Editing a minibinder against an Imm50 family immunity protein

The target is an Imm50 family immunity protein, or possibly one domain of it, from an unclassified Clostridium. Its binding site spans strands and neighbouring loops and helices, and mixes charged, polar and aromatic side chains. The binder is an 88-residue minibinder. All structures and outcomes here are model predictions, not experimental results.

Target sequence: MFTWYDCLDNNKFLITLYNSVPMLGEVQITKLAISDSGNRITIAFKMPFYPESPPKKWKERNYNSAMLELDFFAISMLNINANTNYYIGNIEIKRTENQLIDITISGNINVQFQAESGLIQSVEGYILRSE

Starting binder: MKKSEKRAKEFILYVKFLGEELGAEVLGFEALPFDDGTQASIVVAFKRKEDMEKLAAKLKKIPNVKLRQIKSGDRYLLIITKDIEEEE

Here is the predicted structure of the unmutated complex.
């Protein structure tokens, strides 16, 4: 089975957290940053649900949510379109035939770009208060 | 702090020091501790390919290090990850 995180470096920690790492459907995007003169894009988002196998430290802190930050490098073909705030979308990350990574976000924000590499920069637990 | 997390932070500082001596900019780093160890990452950017290759050659000697070399814009990036197991 082809999964979105297979394209990314530093993915061992993420894989240990879940029995099956969820697909990124209708996730809340908390950060979209362009840096390094357009050669780096950072995407942060809330995971669809809390890990089944959290580290002991997360259990001790009673975290109930996880947030990922991804970095992508050597960017091309960047398009961003949004008419609102509080972004929610489907994130698709897949390897192309040319060994590039295609990243798309489809939702109330639309993002499209290619990168030569991607990295899971951080995976953090936190407390999300539900209503 | 777990021993593997401390070793990961020491590894990151070591790479940062060597990279900066070769004129690199550190773009980011992280130590991700889990129950059985810590995964370290650091990304460094060089203006010259030969400087990136010098750091890569030094780091190839270190066990459990993975290196990815890419060109990003007018710079050469070295993406470095290391898996550090918790002792016992």
């Amino acid at each position: 089975m082809f999964t979105w995180y297979d394209c990314l470096d530093n993915n061992k920690f993420l894989i240990t957290l879940y029995n099956s790492v969820p697909m990124l459907g209708e996730v809340q995007i908390t950060k979209l940053a362009i840096s390094d003169s357009g050669n780096r894009i950072t995407i942060a988002f809330k995971m669809p649900f809390y890990p089944e196998s959290p580290p002991k430290k997360w259990k001790e802190r009673n975290y109930n949510s996880a947030m990922l930050e991804l970095d992508f490098f050597a960017i091309s073909m960047l398009n961003i379109n949004a008419n609102t705030n509080y972004y929610i979308g489907n994130i698709e990350i897949k390897r192309t035939e040319n060994q590039l990574i295609d990243i798309t976000i489809s939702g109330n924000i639309n993002v499209q770009f290619q990168a030569e590499s991607g990295l899971i920069q951080s995976v953090e637990g936190y407390i999300l208060r539900s209503e | 702090m777990k021993k593997s997390e401390k070793r990961a932070k020491e590894f990151i500082l070591y790479v940062k020091f060597l990279g900066e001596e070769l004129g690199a900019e550190v773009l980011g780093f992280e130590a991700l501790p889990f129950d059985d160890g810590t995964q370290a990452s650091i990304v460094v950017a060089f203006k010259r390919k030969e400087d990136m290759e010098k750091l890569a050659a030094k780091l190839k000697k270190i066990p459990n290090v993975k290196l990815r070399q890419i060109k990003s814009g007018d710079r050469y990036l070295l993406i470095i990850t290391k898996d550090i197991e918790e002792e016992e």

Every edit is made in the binder. Each candidate is built on the running best, initially the starting binder, and compared with it.

1. Arg68→Glu/Ile70→Glu alters one strand, where Arg68 forms a salt bridge with target Asp9 and Ile70 grazes target Phe73, Glu116 and Ser117. In short, the prediction is worse binding. No reliable pose emerges, and the edits are dropped. Placing acids near the target's own acids plausibly causes repulsion.

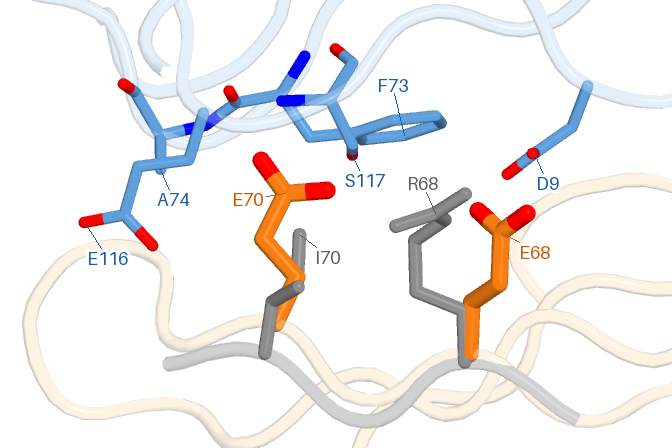
Arg68→Glu/Ile70→Glu is overlaid on the earlier pose near target Asp9, Phe73 and Glu116, with old side chains gray, new ones orange and target residues blue. In every panel, a dashed line is a polar contact in that particular model; only those that persist from model to model count as bonds in the text.

2. Gly73→His/Arg75→His replaces a loop glycine whose backbone hydrogen-bonds to target Asn39 and a strand arginine paired with target Asp36. The pair is instructive because it is predicted to impair binding. The complex cannot be placed with confidence, and neither edit is kept. Histidine is mostly uncharged, so it may substitute poorly for arginine, and it could crowd the loop.

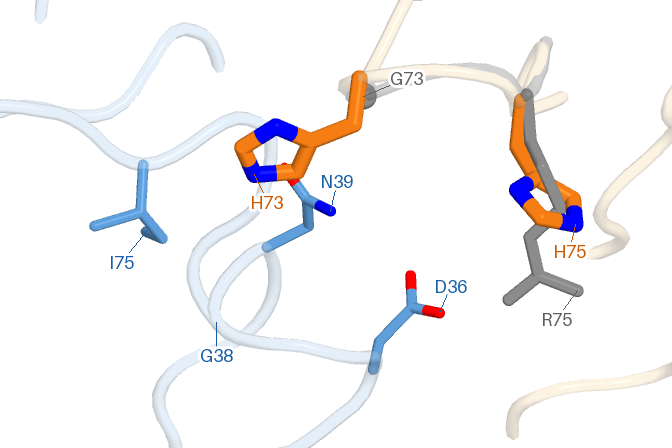
Gly73→His/Arg75→His is overlaid on the earlier pose near target Asp36 and Asn39.

3. Leu27→Glu/Gln39→Thr changes two strands. Leu27 hydrogen-bonds through its backbone to target Arg40, while Gln39 lies against target Asn10 and Lys12 and bonds to the backbone of target Lys12 and Phe13. The edits are predicted to be affinity-enhancing, and this candidate becomes the running best. Glu27 keeps the backbone bond and adds a salt bridge to Arg40, while Thr39 makes only slight contact. Binder Glu30 and Ile70 also settle against target Ser122 and Ser117, respectively. The new charge pair is a plausible cause, though neither edit is tested alone.

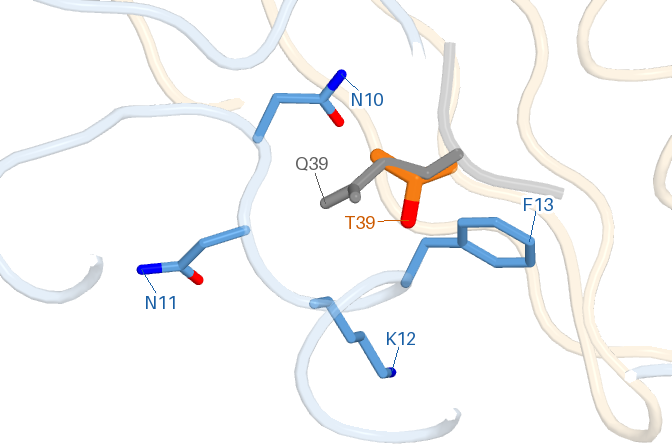
Gln39→Thr is shown beside target Asn10, Lys12 and Phe13.

4. Glu30→Gln/Arg68→Gln neutralizes two charges. Glu30, in a loop, rests on target Ser122 near the like-charged target Glu124; Arg68 pairs with target Asp9 but lies near target Arg95. Predicted binding deteriorates sharply. The candidate has no dependable pose and is discarded. Losing the Asp9 salt bridge may outweigh any relief from repulsion.

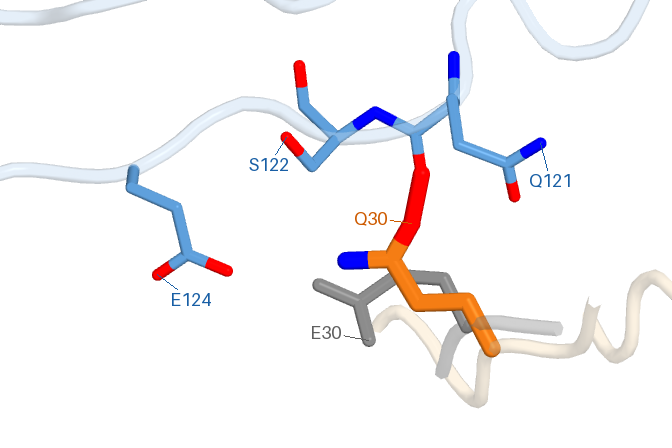
Glu30→Gln is shown beside target Gln121, Ser122 and Glu124.

5. Arg75→Glu/Leu77→Val edits strand neighbours that contact target Asp36 and Phe73, respectively. The predicted effect is to reduce binding greatly. The pose is unresolved, and the running best stands. Glutamate would be expected to repel Asp36, and the shorter valine may cover the aromatic ring less well.

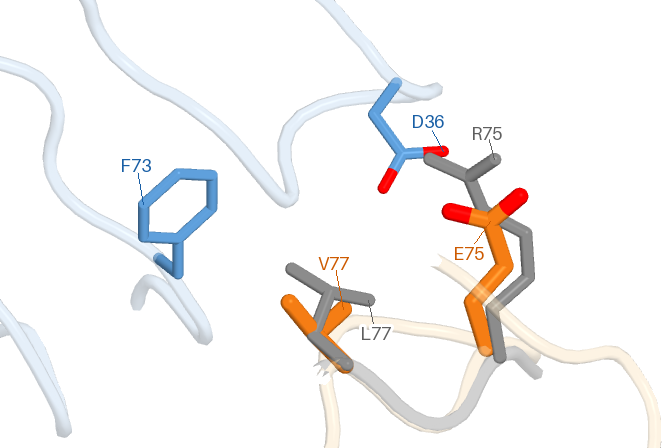
Arg75→Glu/Leu77→Val is overlaid on the earlier pose near target Asp36 and Phe73.

6. Glu30→Phe/Thr39→Asp replaces the acid beside target Ser122 and Glu124 and the threonine that brushes target Asn10 and Lys12. In brief, worse binding is predicted, and the edits are set aside. With no trustworthy pose, there are no new contacts to explain the result.

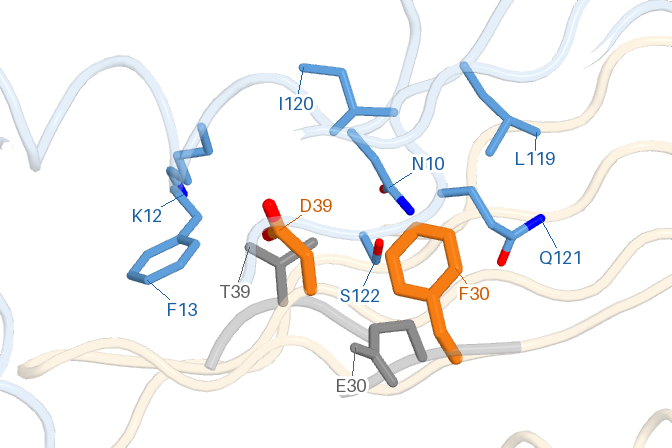
Glu30→Phe/Thr39→Asp is shown near target Asn10, Lys12, Gln121 and Ser122.

7. Thr39→Gln/Ile70→Val restores the original residue beside target Asn10 and Lys12 and shortens an isoleucine resting on target Phe73, Glu116 and Ser117. The pair merits attention because predicted binding hardly moves, and the running best is retained. Gln39 regains its bonds to the target backbone, while Val70 packs only against Glu116. A gain and a loss may cancel, or both may matter little.

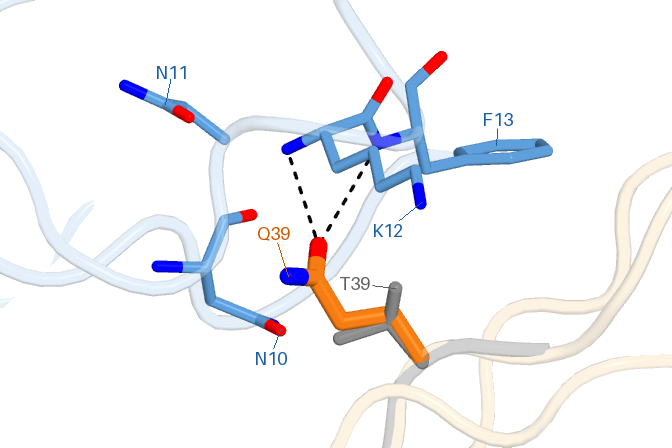
Thr39→Gln is shown beside target Asn10, Asn11, Lys12 and Phe13.

8. Glu30→Trp/Arg75→Ile puts hydrophobic residues in place of the acid near target Ser122 and Glu124 and the partner of target Asp36. The edits are predicted to be strongly affinity-reducing. They give no reliable pose and are dropped. Isoleucine cannot form the salt bridge, and tryptophan may be too bulky for the loop.

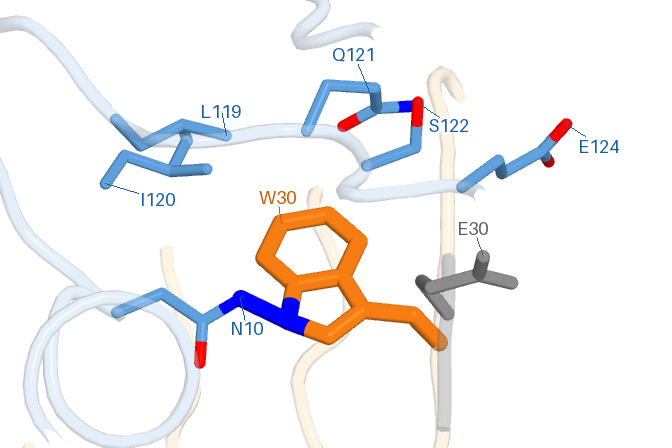
Glu30→Trp is shown near target Gln121, Ser122 and Glu124.

9. Ser41→Gln/Asp83→Trp enlarges two strand residues. Ser41 hydrogen-bonds to target Asn10, and Asp83 just reaches target Lys12. Modelled binding deteriorates greatly. The placement is uncertain, and neither edit is kept. Crowding around these target residues is one possible reason.

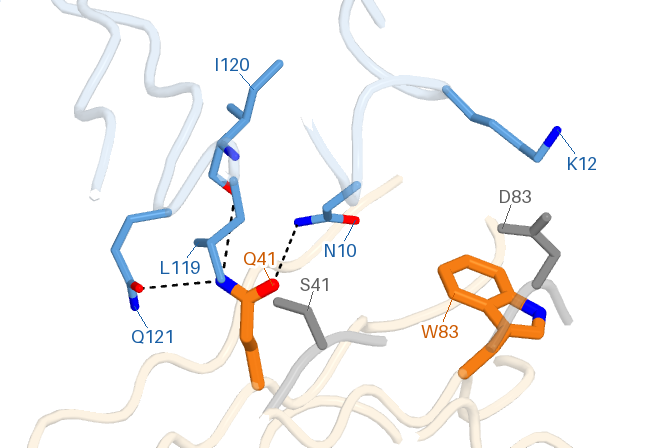
Ser41→Gln/Asp83→Trp is shown near target Asn10 and Lys12.

10. Glu30→Pro/Leu32→Gln changes the loop acid by target Ser122 and Glu124 and a strand leucine lying on target Phe13. The predicted effect is to boost binding greatly, and this candidate becomes the running best. Pro30 makes no lasting target contact. Gln32 lies against Ser122 and hydrogen-bonds to Glu124 and the backbone of target Val123. Binder Phe29 now rests on target Leu119 and Gln121, although Glu27 loses its backbone bond to target Arg40. Proline may shape the loop while glutamine supplies polar partners for the target strand, but their contributions cannot be separated.

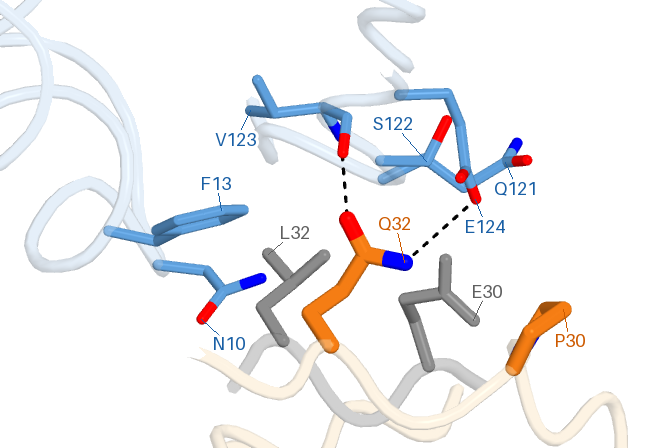
Glu30→Pro/Leu32→Gln is shown near target Phe13, Ser122, Val123 and Glu124.

11. Phe29→Tyr/Phe34→Met alters two strand aromatics. Phe29 covers target Leu119 and Gln121, and Phe34 covers target Lys12, Phe13 and Thr16 in a helix. The short answer is worse predicted binding, so the running best stands. Tyr29 keeps its packing and adds a hydrogen bond to target Asp71, while Met34 loses Thr16. The new bond may not repay the cost of removing water from polar groups, and methionine may fit the helix less well.

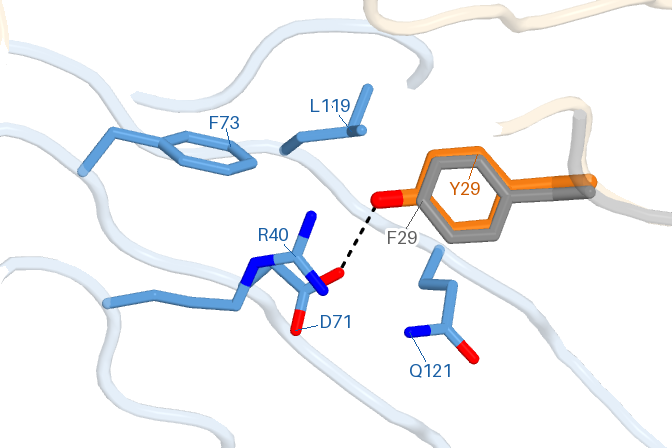
Phe29→Tyr is shown beside target Asp71, Leu119 and Gln121.

12. Thr39→Gln/Ile70→Leu replaces a threonine now hydrogen-bonded to target Asn10 and an isoleucine on target Phe73. The pair is notable because it is predicted to impair binding; it is not kept. Gln39 bonds to the backbone of target Asn11 and Lys12, and Leu70 still meets Phe73. Binder residues 30 to 32 gain contacts with target Gln121, but the links from Glu27 to target Arg40, Phe29 to target Leu119 and Gln32 to target Val123 disappear. The interface appears to shift, perhaps at a net cost.

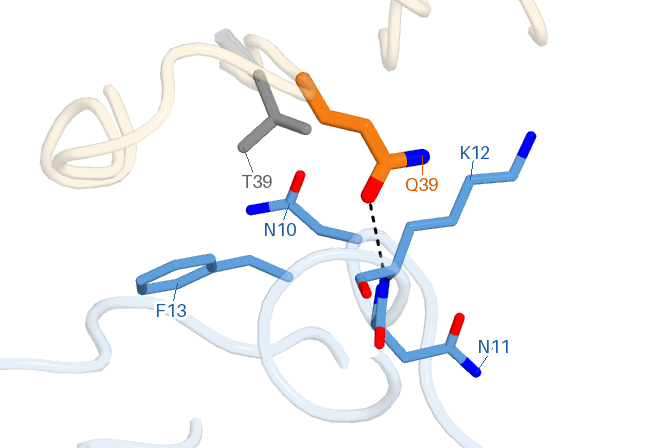
Thr39→Gln is shown near target Asn10, Asn11 and Lys12.

13. Phe29→Tyr/Ile70→Leu changes the ring on target Leu119 and Gln121 and the side chain on target Phe73. The edits are predicted to be affinity-reducing and are dropped. Both retain their packing, and Tyr29 again bonds to target Asp71, but binder Gln32 loses its bond to target Glu124. Even small changes may disturb polar contacts elsewhere.

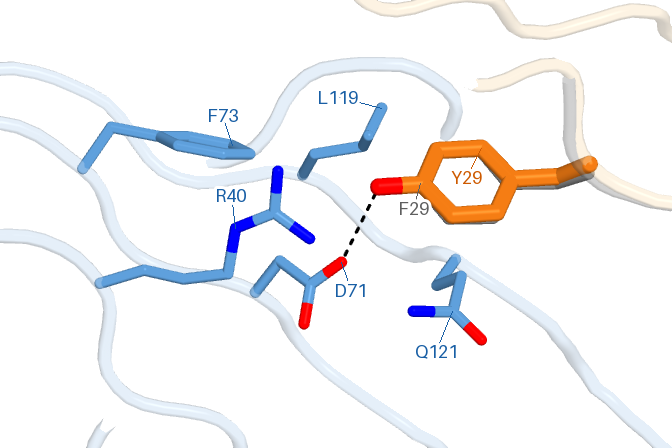
Phe29→Tyr is shown with target Asp71, Phe73, Leu119 and Gln121.

14. Leu77→Gln/Thr81→Met edits one strand, where Leu77 contacts target Phe73 and Thr81 contacts target Asn10. Predicted binding deteriorates markedly, and the running best stands. Gln77 still touches Phe73, Met81 reaches target Asp9 as well as Asn10, and binder Ser41 gains a bond to Asn10. However, Gln32 and Arg75 lose their links to target Glu124 and Asp36, respectively. Those losses, and a polar amide against an aromatic ring, may explain the decline.

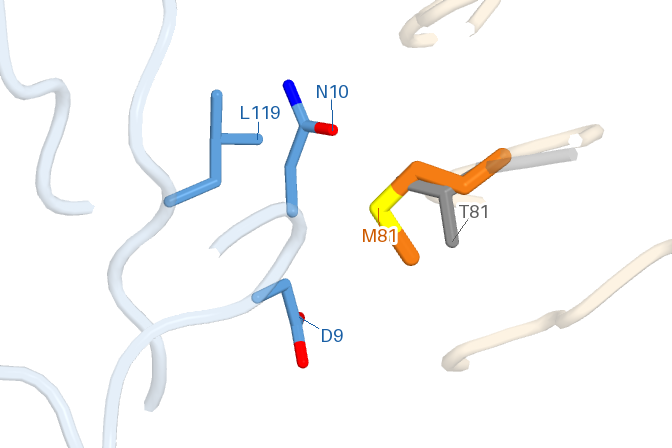
Thr81→Met is shown beside target Asp9 and Asn10.

15. Phe29→Tyr/Arg75→Lys makes conservative changes to the ring on target Leu119 and Gln121 and the partner of target Asp36. The predicted effect is to reduce binding, and neither edit is kept. Tyr29 bonds to target Arg40 and Asp71, and Lys75 preserves the salt bridge, so the contacts do not explain the outcome. Tyr29 recurs in weaker candidates, which casts suspicion on it, though it is never tested alone.

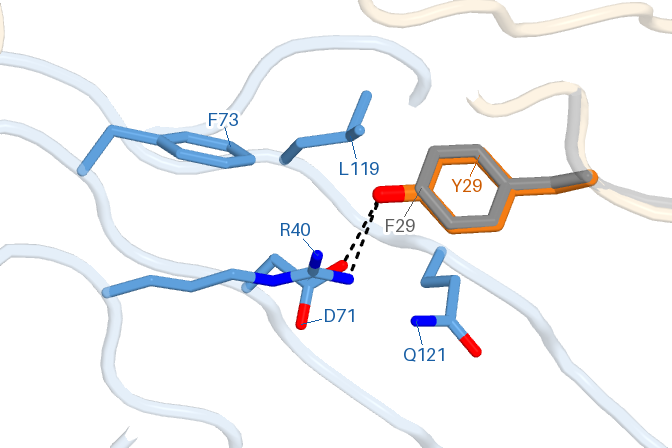
Phe29→Tyr is shown beside target Arg40, Asp71, Leu119 and Gln121.

16. Glu27→Lys/Phe34→Trp reverses the charge paired with target Arg40 and enlarges the ring on target Lys12, Phe13 and Thr16. In short, much worse binding is predicted, and the candidate is discarded. Lys27 sits near the like-charged Arg40 and pairs with target Asp36, which binder Arg75 loses. Trp34 misses Thr16, and binder Gln32 loses target Ser122 and Glu124. Repulsion and competition for Asp36 may both contribute.

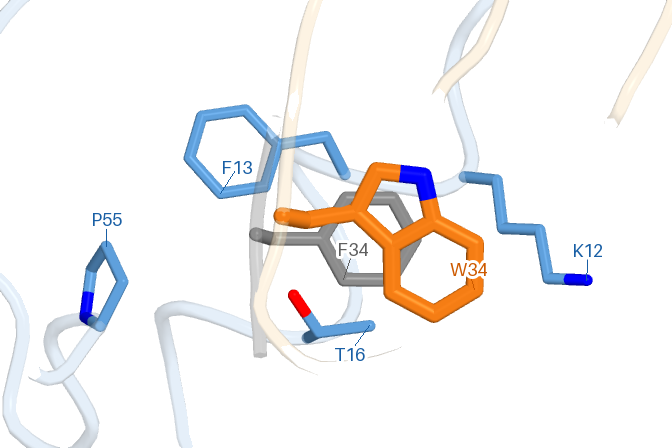
Phe34→Trp is shown beside target Lys12, Phe13 and Thr16.

17. Phe34→Ile/Asp35→Trp replaces that same ring and the adjacent loop aspartate, which rests on target Pro55 and bonds to the backbone of target Lys56. The pair deserves notice because it is predicted to impair binding severely; it is dropped. Ile34 has no stable target contact, and Trp35 lies on target Thr16 instead. Binder Ser72 gains a bond to the backbone of target Asn39, but Gln32 loses target Glu124. These gains probably cannot replace the lost helix packing and loop contacts.

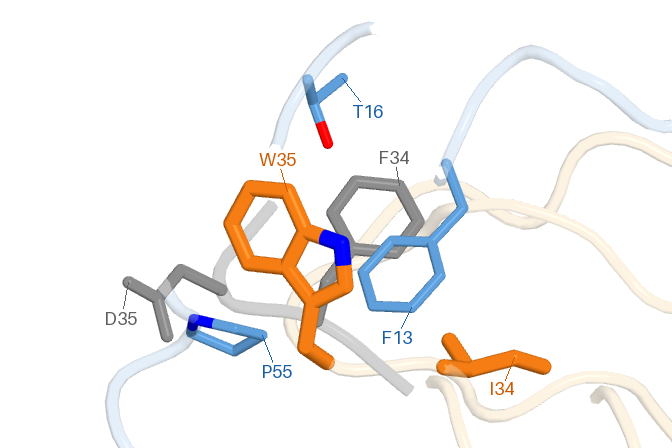
Phe34→Ile/Asp35→Trp is shown near target Phe13, Thr16 and Pro55, with the old binder overlaid on the new pose.

18. Pro33→Ala/Leu77→Glu changes a strand proline that skims target Phe13 and the leucine on target Phe73. The edits are predicted to be strongly affinity-reducing. No dependable pose results, and the running best stands. Burying a charge against Phe73 is probably costly, and removing proline may loosen the backbone.

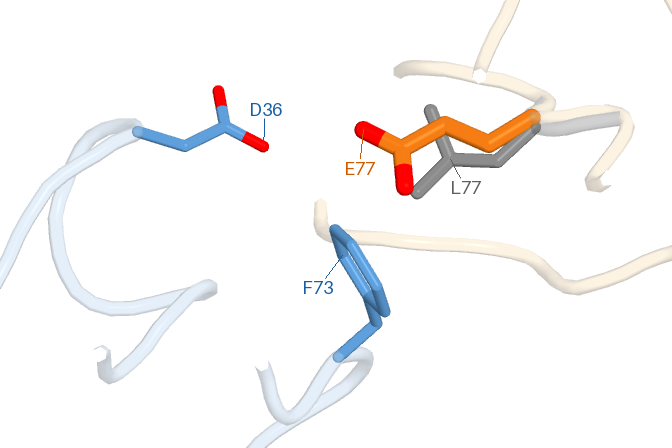
Leu77→Glu is overlaid on the earlier pose near target Asp36 and Phe73.

The overall best is candidate 10, which carries Leu27→Glu/Glu30→Pro/Leu32→Gln/Gln39→Thr. It is predicted to bind far better than the starting binder, and its interface is modelled with confidence.

Final binder: MKKSEKRAKEFILYVKFLGEELGAEVEGFPAQPFDDGTTASIVVAFKRKEDMEKLAAKLKKIPNVKLRQIKSGDRYLLIITKDIEEEE

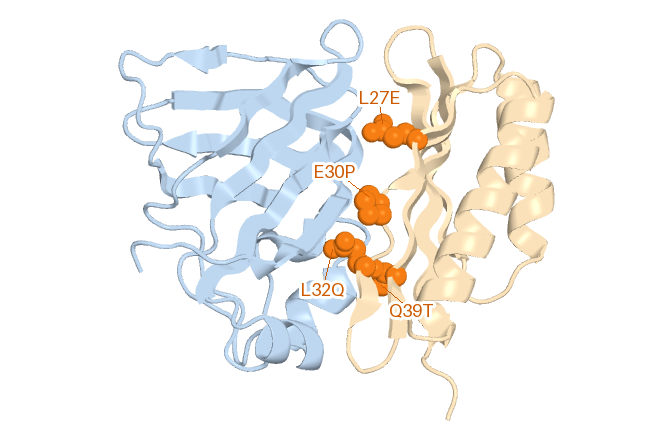
The final complex shows the target in pale blue and the binder in pale orange, with side chains that differ from the start as orange spheres.

Because the edits come in pairs, preferences at single positions remain inferences. The predictions favor complementary charges: binder Glu27 opposite target Arg40, Arg68 opposite target Asp9, and Arg75 opposite target Asp36. They favor hydrophobic cover for target Phe73 from binder Val43, Ile70, Leu77 and Ile79, and phenylalanine at binder position 29, against target Leu119 and Gln121, and at 34, against the target helix.

Polar contacts complete the favored interface. Binder Gln32, together with Pro30, suits the target strand from Ser122 to Glu124. Binder Asp35 meets the backbone of target Lys56, Thr39 and Thr81 meet target Asn10, and Ser72 and Gly73 meet target Ala74 and Asn39, respectively.

The predictions disfavor candidates that neutralize or reverse the salt bridges, shorten Leu77 or make it polar, replace either phenylalanine, or add bulk near target Asn10 and Lys12. They favor preserving the whole network of contacts over gaining an isolated hydrogen bond.